The surface that this binder covered lay along two strands of its target, a histidine phosphatase family protein from Actinomycetes. The strands offered backbone hydrogen bonds and a run of hydrophobic side chains, with helices and charged loops around them. Every structure and every effect on binding described here was computed, not measured.

The target had this sequence: MRGCGRSVSGRLRGDRTRGCPGRQIPAPDDDRLDHRGPVPGAETRREVATRVQACVRELMADRDHDHVVVTHGYAQTFVVTTWLQVPTEAVGFASFATRPGAITHLRHDDYWRNRAVVALADTSHLEGGLQDPH

The starting design was an 88-residue minibinder: DDDDDDELSEEERRIKRRAVRLAIQLDRNGGILVLSSRRNTLIRIRRAFRRLFRDRPGVEVRELPDGMVIFSIPKDFDDDDDDDDDDQ

A model of the two together, with the target as the first chain:
């Protein structure tokens, strides 16, 4: 509505491209899993969670390897929820906060038969410069 | 030849070093180590891991469409003394 007092071609140009996908908008509370953002082809939370879950379940079944997963922070939440066997229906508001360069360590505990989160979003390796004595 | 370490920032080197250390020291029981970061840092670290494991027997590498990369390291990595360990 603003700027509509200016009959300039800028509004036509904006209509043609809409090229302002720079900002994510939160999904509504009643549509957390299936809301699709404004960017064409954007995945829903359910779609991301489902494909990450399929992958992580294969890793968990493969006890003959240790697995290093290199990914971005949004997908990391679903690695952890899958490790803990959180159902897909329950991840609509799930978030495990992380920081750039953070490391999460997930370990089987065969004595207690737990899926342990040994460290979540650990950044102690990034703070080594603060160990300088003063 | 050119090592990806030469192209990494100090922060990125710390991330790689910690992740490599933990990956080698996993409990060898199917543990999972997740490294998360911004896209550009992930690309450089992913490339460094590919070079580290490129010719190691038993390491499997899987890349998913969204850019997630998984290095699966066998639990007996470099521990089998029945063979002479002259892998080259």
């Amino acid at each position: 509505m603003r700027g509509c007092g200016r009959s300039v071609s800028g509004r036509l140009r904006g209509d043609r491209t809409r090229g302002c996908p720079g900002r994510q908008i939160p999904a509504p509370d009643d549509d957390r899993l299936d809301h699709r953002g404004p960017v064409p082809g954007a995945e829903t939370r359910r779609e991301v969670a489902t494909r990450v879950q399929a992958c992580v379940r294969e890793l968990m079944a493969d006890r003959d390897h240790d697995h290093v997963v290199v990914t971005h922070g949004y997908a990391q939440t679903f690695v952890v929820t899958t490790w803990l066997q959180v159902p897909t229906e329950a991840v609509g508001f799930a978030s495990f906060a992380t920081r750039p360069g953070a490391i999460t360590h997930l370990r089987h505990d065969d004595y207690w038969r737990n899926r342990a989160v040994v460290a979540l979003a650990d950044t102690s390796h990034l703070e080594g410069g603060l160990q300088d004595p003063h | 030849d050119d090592d990806d370490d030469d192209e990494l920032s100090e922060e990125e080197r710390r991330i790689k070093r910690r992740a490599v250390r933990l990956a080698i020291q996993l409990d060898r029981n199917g543990g999972i180590l997740v490294l998360s970061s911004r896209r550009n840092t992930l690309i450089r670290i992913r490339r460094a891991f590919r070079r580290l494991f490129r010719d190691r027997p038993g390491v499997e590498v899987r890349e998913l469409p969204d850019g997630m990369v998984i290095f699966s390291i066998p639990k007996d990595f470099d521990d089998d003394d029945d063979d002479d360990d002259d892998d080259q």

Let's get our bearings. The binder's first strand, residues 32 to 36, paired with target H67 to T71 on one side and target G101 to L106 on the other. Its third strand also paired with the target, around V68 and V70, while its first helix lay near target I103 and L126. Each trial made edits to the best design so far, which I'll call the template.

In the first trial, the I15R/A19D/L33Q variant's predicted binding paralleled the template's, so the template stayed. Binder position 15 lost its contacts with target G101 and L126. Glutamine at 33 gave up packing against target V68 and I103 but kept the strand's backbone hydrogen bonds. New polar contacts from binder D27 may have offset the losses.

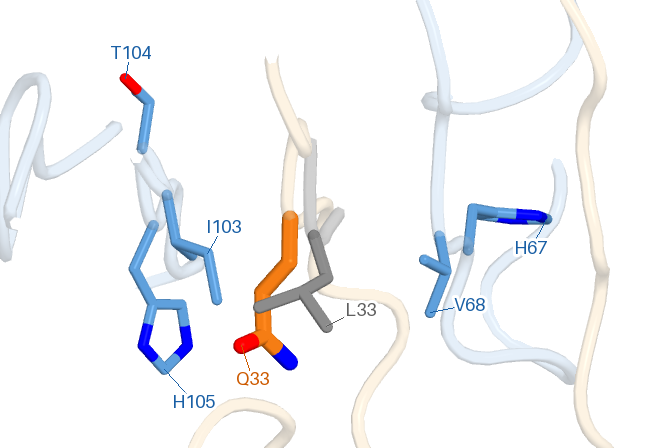
L33Q, with the old side chain in gray, the new one in orange, and target H67, V68, I103, T104 and H105 in blue. Here and below, any dashes link polar atoms that lie close in one sampled model; some don't hold up in repeat predictions, and the text doesn't count them.

Next, I15P/P74V was expected to weaken the complex. Proline at 15 lost target G101 and L126, and valine at 74 only grazed target H65, where proline had rested. Arginine had shed the same contacts at 15 without a net cost, so I would suspect either proline's disturbance of the helix or the change at 74.

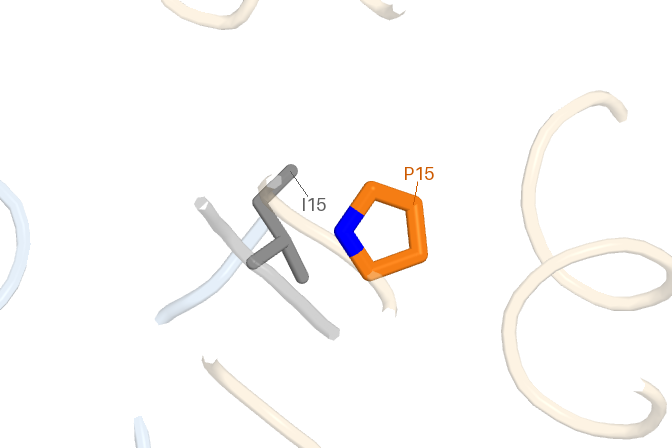
I15P, with the old binder laid onto the new pose and no target residue near enough to draw.

What G30R/L35N/R62H produced was weaker predicted binding. Asparagine at 35 kept the strand paired but lost leucine's hydrophobic contact with target I103. Position 30 lost its backbone hydrogen bonds to target D66 and H108, and position 62 its salt bridge to target E58. Any of these could have mattered.

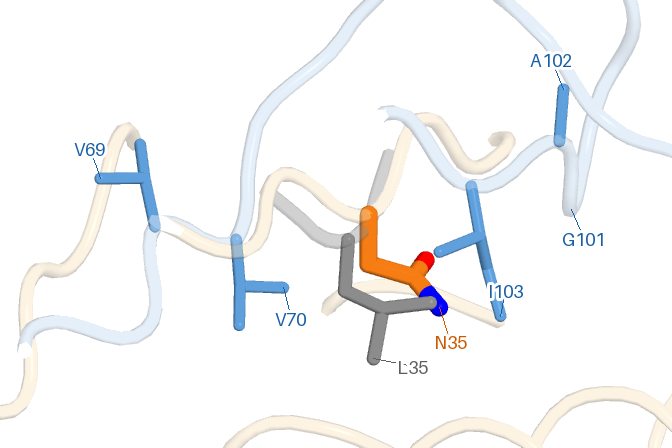
L35N among target V69, V70, G101, A102 and I103.

The D27H/G31V variant was compared with the template, and its modelled binding was judged worse. The pose shifted: position 31 left target D66 and H67 for T71 and Q76, and position 27 left target R107. Branched valine allows fewer backbone shapes than glycine, which may have redirected the loop.

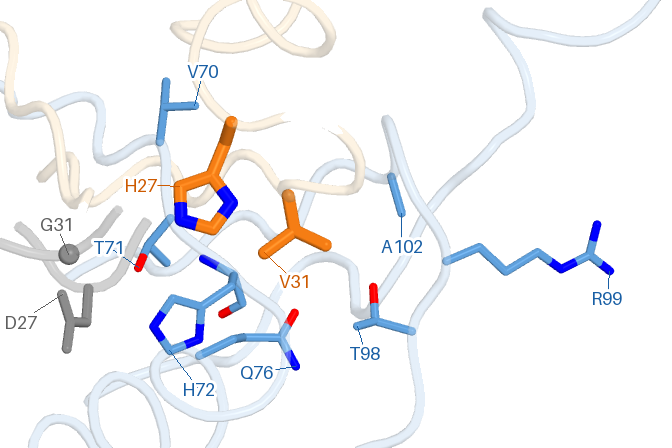
G31V and D27H near target V70, T71 and Q76, with the old binder laid onto the new pose.

The R28H/S37M/F71L variant outperformed the template in predicted binding, and all three edits were carried forward. Histidine at 28 kept the backbone hydrogen bond to target D66. Methionine at 37 traded serine's contacts with target P100 and G101 for packing against V70, while position 71 moved from target V70 to V68. Binder I45 and F49 now reached V70 too. A fuller hydrophobic enclosure of that valine is a plausible explanation, though no edit was tested alone.

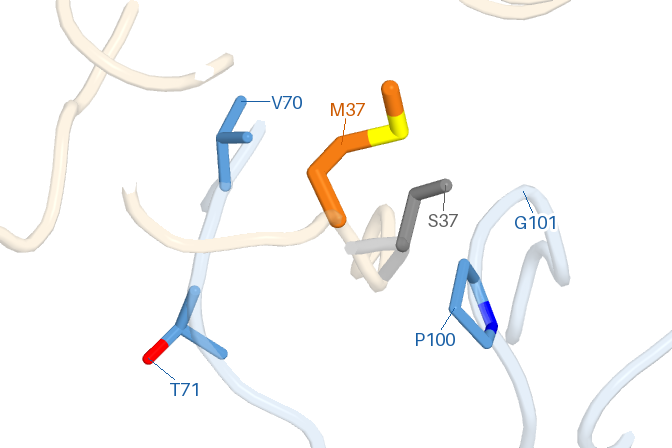
S37M beside target V70, T71, P100 and G101.

On this new template, R39Y/L71M was expected to weaken the complex. Tyrosine at 39 lay against target H72, as arginine had, and methionine at 71 kept leucine's contacts with target V68. Only a backbone hydrogen bond from binder G58 to target H65 disappeared, so the contacts explain little.

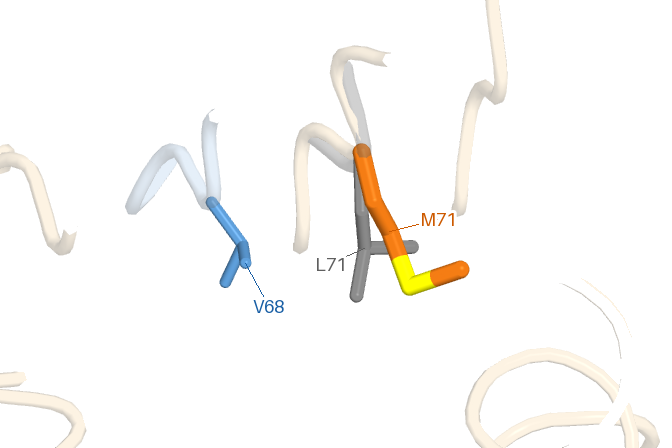
L71M next to target V68.

With G31Y/S72N/P74H, the prediction was much weaker binding. Positions 72 and 74 kept their contacts, and tyrosine at 31 added packing against target D66, H105 and R107. Meanwhile, binder D27 lost its salt bridge to R107. Perhaps the ring crowded the loop, or the third strand took its edits poorly. Notice that added contacts did not guarantee a better result.

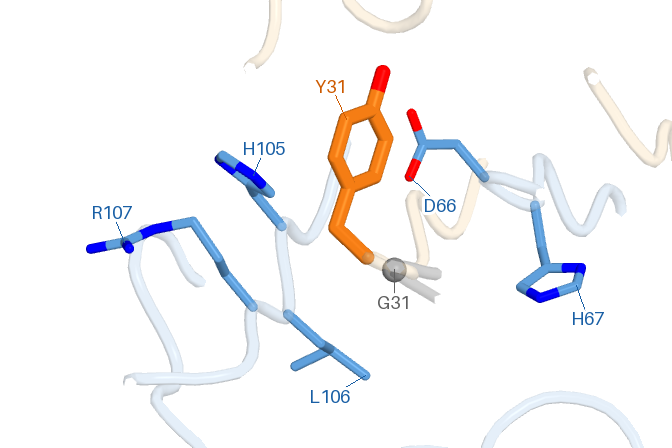
G31Y among target D66, H67, H105 and R107.

Set against the template, L42F/F49K was judged far worse in predicted binding. Leucine at 42 had nestled against target V70 and T71, whereas phenylalanine only brushed V70. Lysine at 49 lost that valine altogether. Replacing an aromatic ring with a charge probably spoiled the hydrophobic cover there.

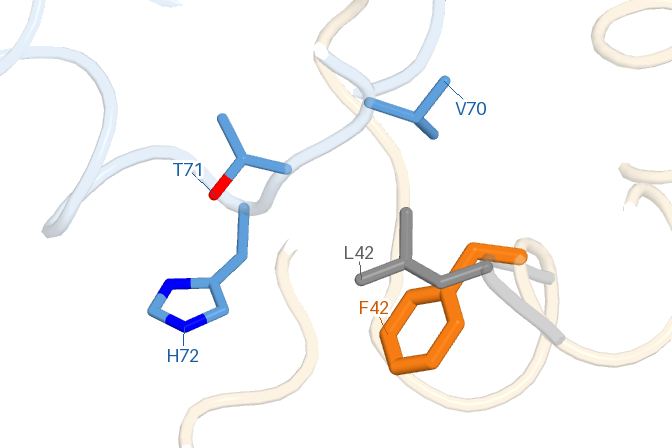
L42F beside target V70, T71 and H72.

The G58V/K75N variant's computed binding fell short of the template's. Valine at 58 lost the backbone hydrogen bond to target H65. Asparagine at 75 gained a hydrogen bond to the backbone of target R63 but, being neutral, could not keep lysine's salt bridge with target D64. Either loss might account for the result.

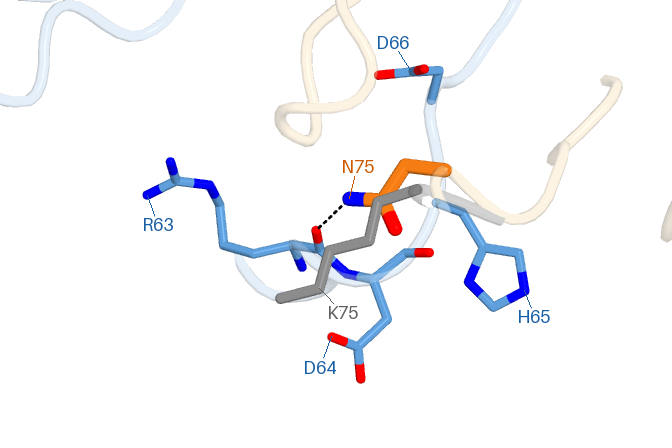
K75N alongside target R63, D64, H65 and D66.

I32E/L42I was expected to loosen the complex. Isoleucine at 42 preserved the contacts with target V70 and T71. Glutamate at 32, however, lost target L59 and brought a negative charge close to target D66, while still lying against W83 and L106. An acid in such hydrophobic surroundings seems the likelier cause.

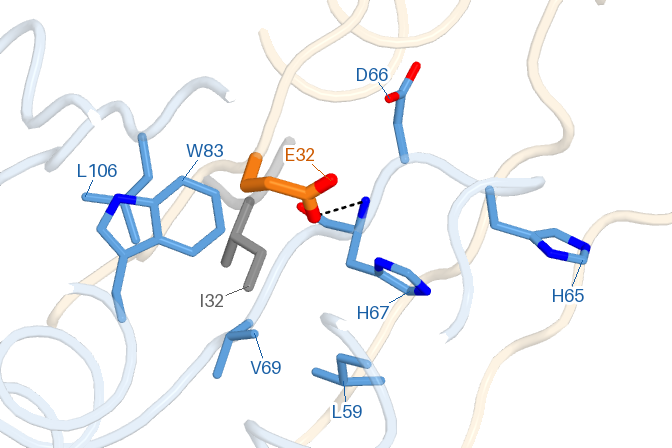
I32E among target L59, D66, H67, W83 and L106.

What N29D/L71F produced was weaker modelled binding. Aspartate, lacking asparagine's side-chain donor, lost the hydrogen bond to target D110, and one to target R63 went too. The restored phenylalanine at 71 returned to target V70, and binder M37 and I45 lost contact with it. That hints that the smaller leucine had left them room.

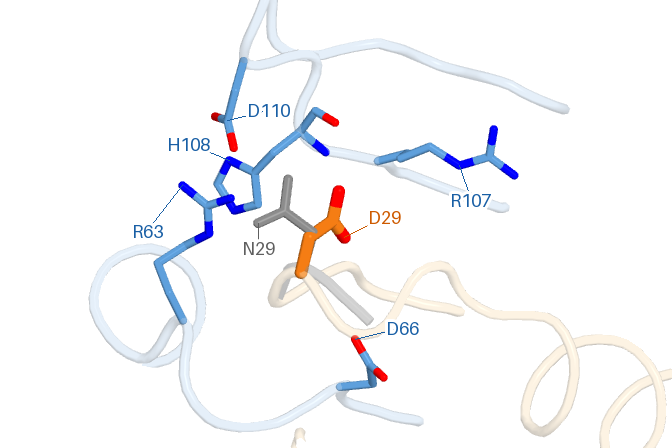
N29D near target R63, D66 and D110.

The G31R/L42A/M68S variant's predicted binding was judged about equivalent, and the template was kept. Arginine at 31 formed a salt bridge with target D66, although binder D27 lost its own with target R107. Alanine at 42 scarcely reached target V70, and serine at 68 exchanged packing against target V69 for a hydrogen bond to T71. Gains may have balanced losses, and evidently position 31 could hold something other than glycine.

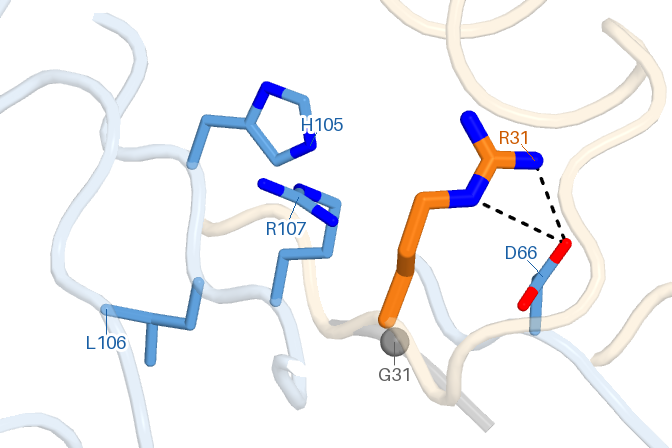
G31R beside target D66, H105, L106 and R107.

The L42F/F49I variant underperformed the template in predicted binding. This time phenylalanine at 42 kept its contacts, but isoleucine at 49 only skimmed target V70, and binder I45 lost it. The setback was smaller than with L42F/F49K. Since those variants differed only at 49, a hydrophobic side chain apparently suited that site better than lysine.

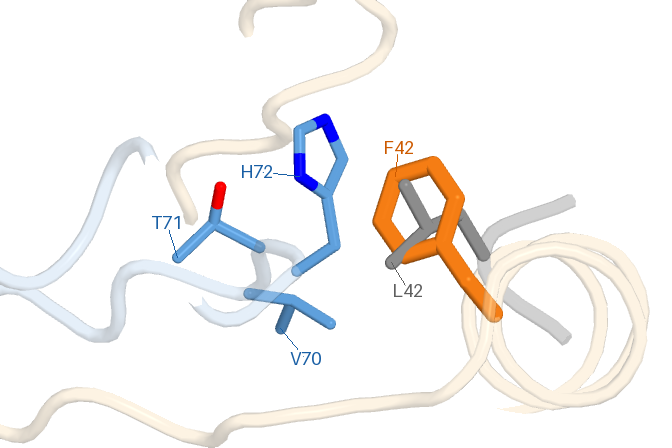
L42F with target V70, T71 and H72.

G30L/R38Y/S72V was expected to weaken the complex. Tyrosine at 38 stayed against target P100. Leucine at 30 touched target H105 but gave up the backbone hydrogen bond to target D66, and valine at 72 had no hydroxyl to bond with target H67. The new packing seemingly did not repay those polar losses.

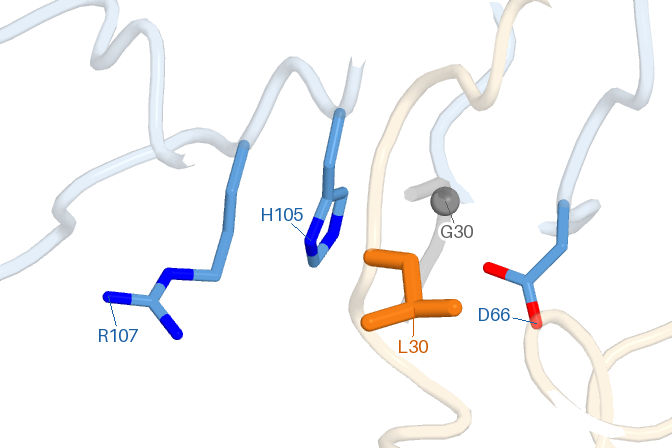
G30L near target D66, H105 and R107, with the old binder laid onto the new pose.

I15V/A19F left predicted binding essentially unaltered, and was not adopted. The shorter valine at 15 lost target G101 and L126, while phenylalanine at 19 made only a glancing contact with target V68, where alanine had no steady partner. As in the first trial, these helix positions looked tolerant.

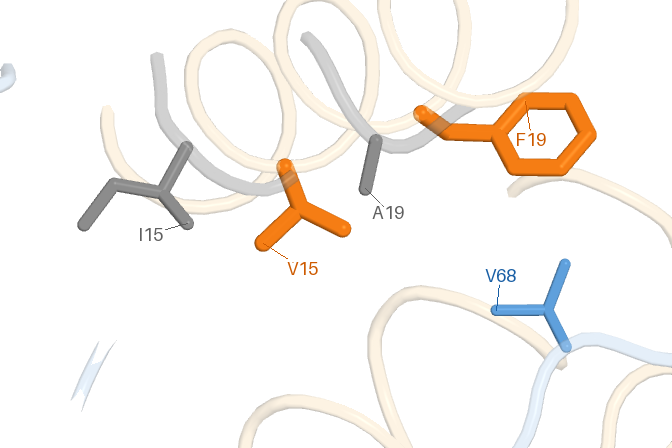
I15V and A19F with target V68, the old binder overlaid on the new pose.

The L33Q/L71Q variant's modelled binding was judged worse than the template's. Both glutamines kept their backbone hydrogen bonds, but both lost the packing that leucine had made against target V68. L33Q had been tolerated earlier, among different edits, so suspicion falls on position 71, or on removing both hydrophobic partners of V68 at once.

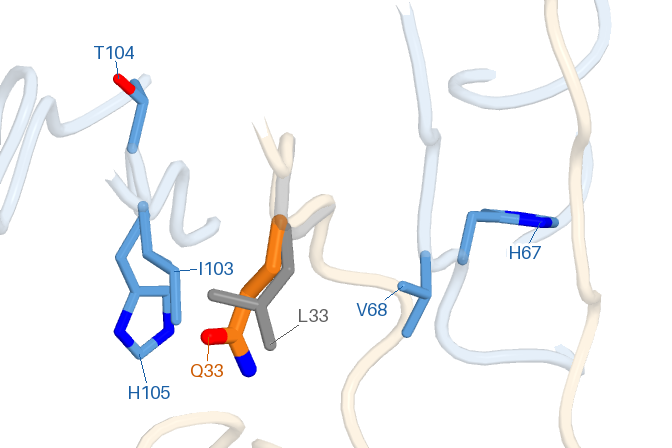
L33Q among target H67, V68, I103 and H105.

The D27E/H28T variant roughly matched the template in computed binding, and did not replace it. Glutamate at 27 traded the salt bridge with target R107 for a backbone hydrogen bond with target H105. Threonine at 28 still bonded to target D66 and added contacts with L106 and H108. The loop seemed to have found a comparable arrangement.

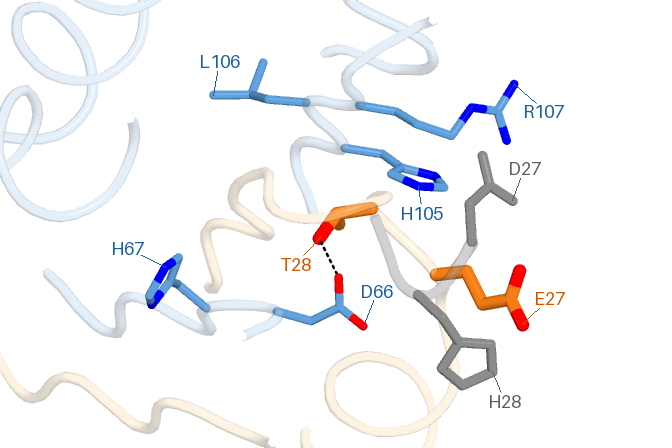
H28T and D27E near target D66, H105, L106 and R107, with the old binder laid onto the new pose.

E11K/L22R was expected to strengthen the complex, and this variant became the template. Lysine at 11 had no steady partner, where glutamate had grazed target L126. Arginine at 22 kept leucine's contact with target I103 and also reached H125. Elsewhere, binder R18 met target L126, and binder D27 bonded to target H105. Arginine's longer reach may have helped, but its effect cannot be separated from the charge reversal at 11.

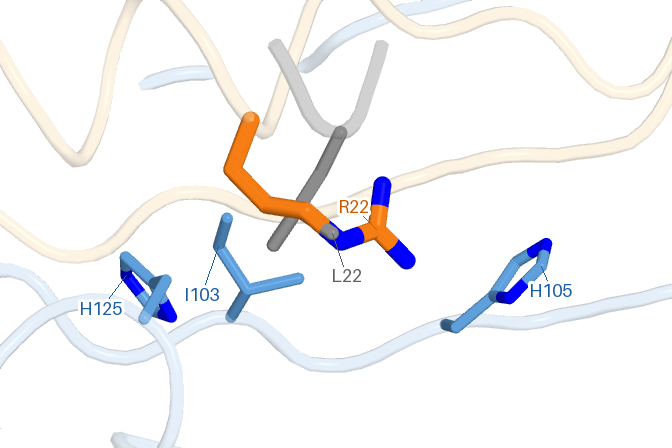
L22R beside target I103, H105 and H125, with the old binder laid onto the new pose.

That was the best design overall. It carried E11K/L22R/R28H/S37M/F71L, and its predicted binding was far better than the starting design's, with a confidently modelled interface.

Here is its sequence: DDDDDDELSEKERRIKRRAVRRAIQLDHNGGILVLSMRRNTLIRIRRAFRRLFRDRPGVEVRELPDGMVILSIPKDFDDDDDDDDDDQ

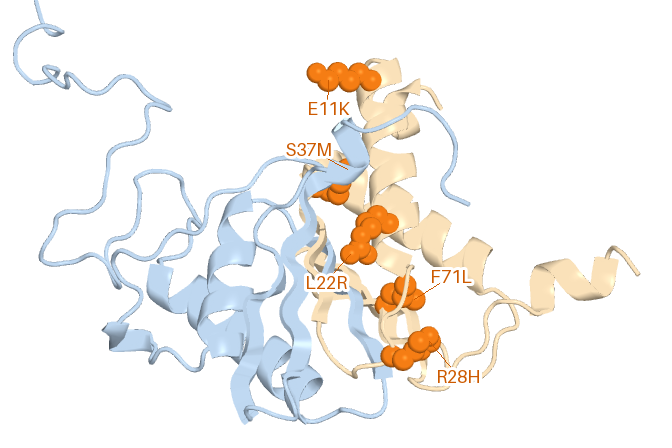
The whole final complex, with the target in pale blue, the binder in pale orange and the side chains that differ from the start as orange spheres.

So what does this target want from a binder? The predictions favored paired strands at binder positions 32 to 36 and 69 to 73, with hydrophobic side chains to back them up: I32 against target L59, W83 and L106, V34 against target V79, and I70 against target C55 and L59. They also favored a hydrophobic cover over target V68 and V70, supplied by binder L35, M37, L42, I45, F49 and L71.

Around that core, the favored design kept glycine at 30, hydrogen-bonding side chains at 29, 36 and 72, and salt bridges from binder D27, R62 and D66 to target R107, E58 and R51, respectively. In the first helix, lysine at 11 and arginine at 22 were favored as a pair.

The cautions are softer, because edits always came in groups. The predictions went against variants with charges at binder 32 or 49, polar side chains at 35 or 71, bulk at 30, or proline at 15, and against valine or tyrosine at 31, where arginine was tolerated. Above all, they favored keeping the strands paired and the target's two valines covered.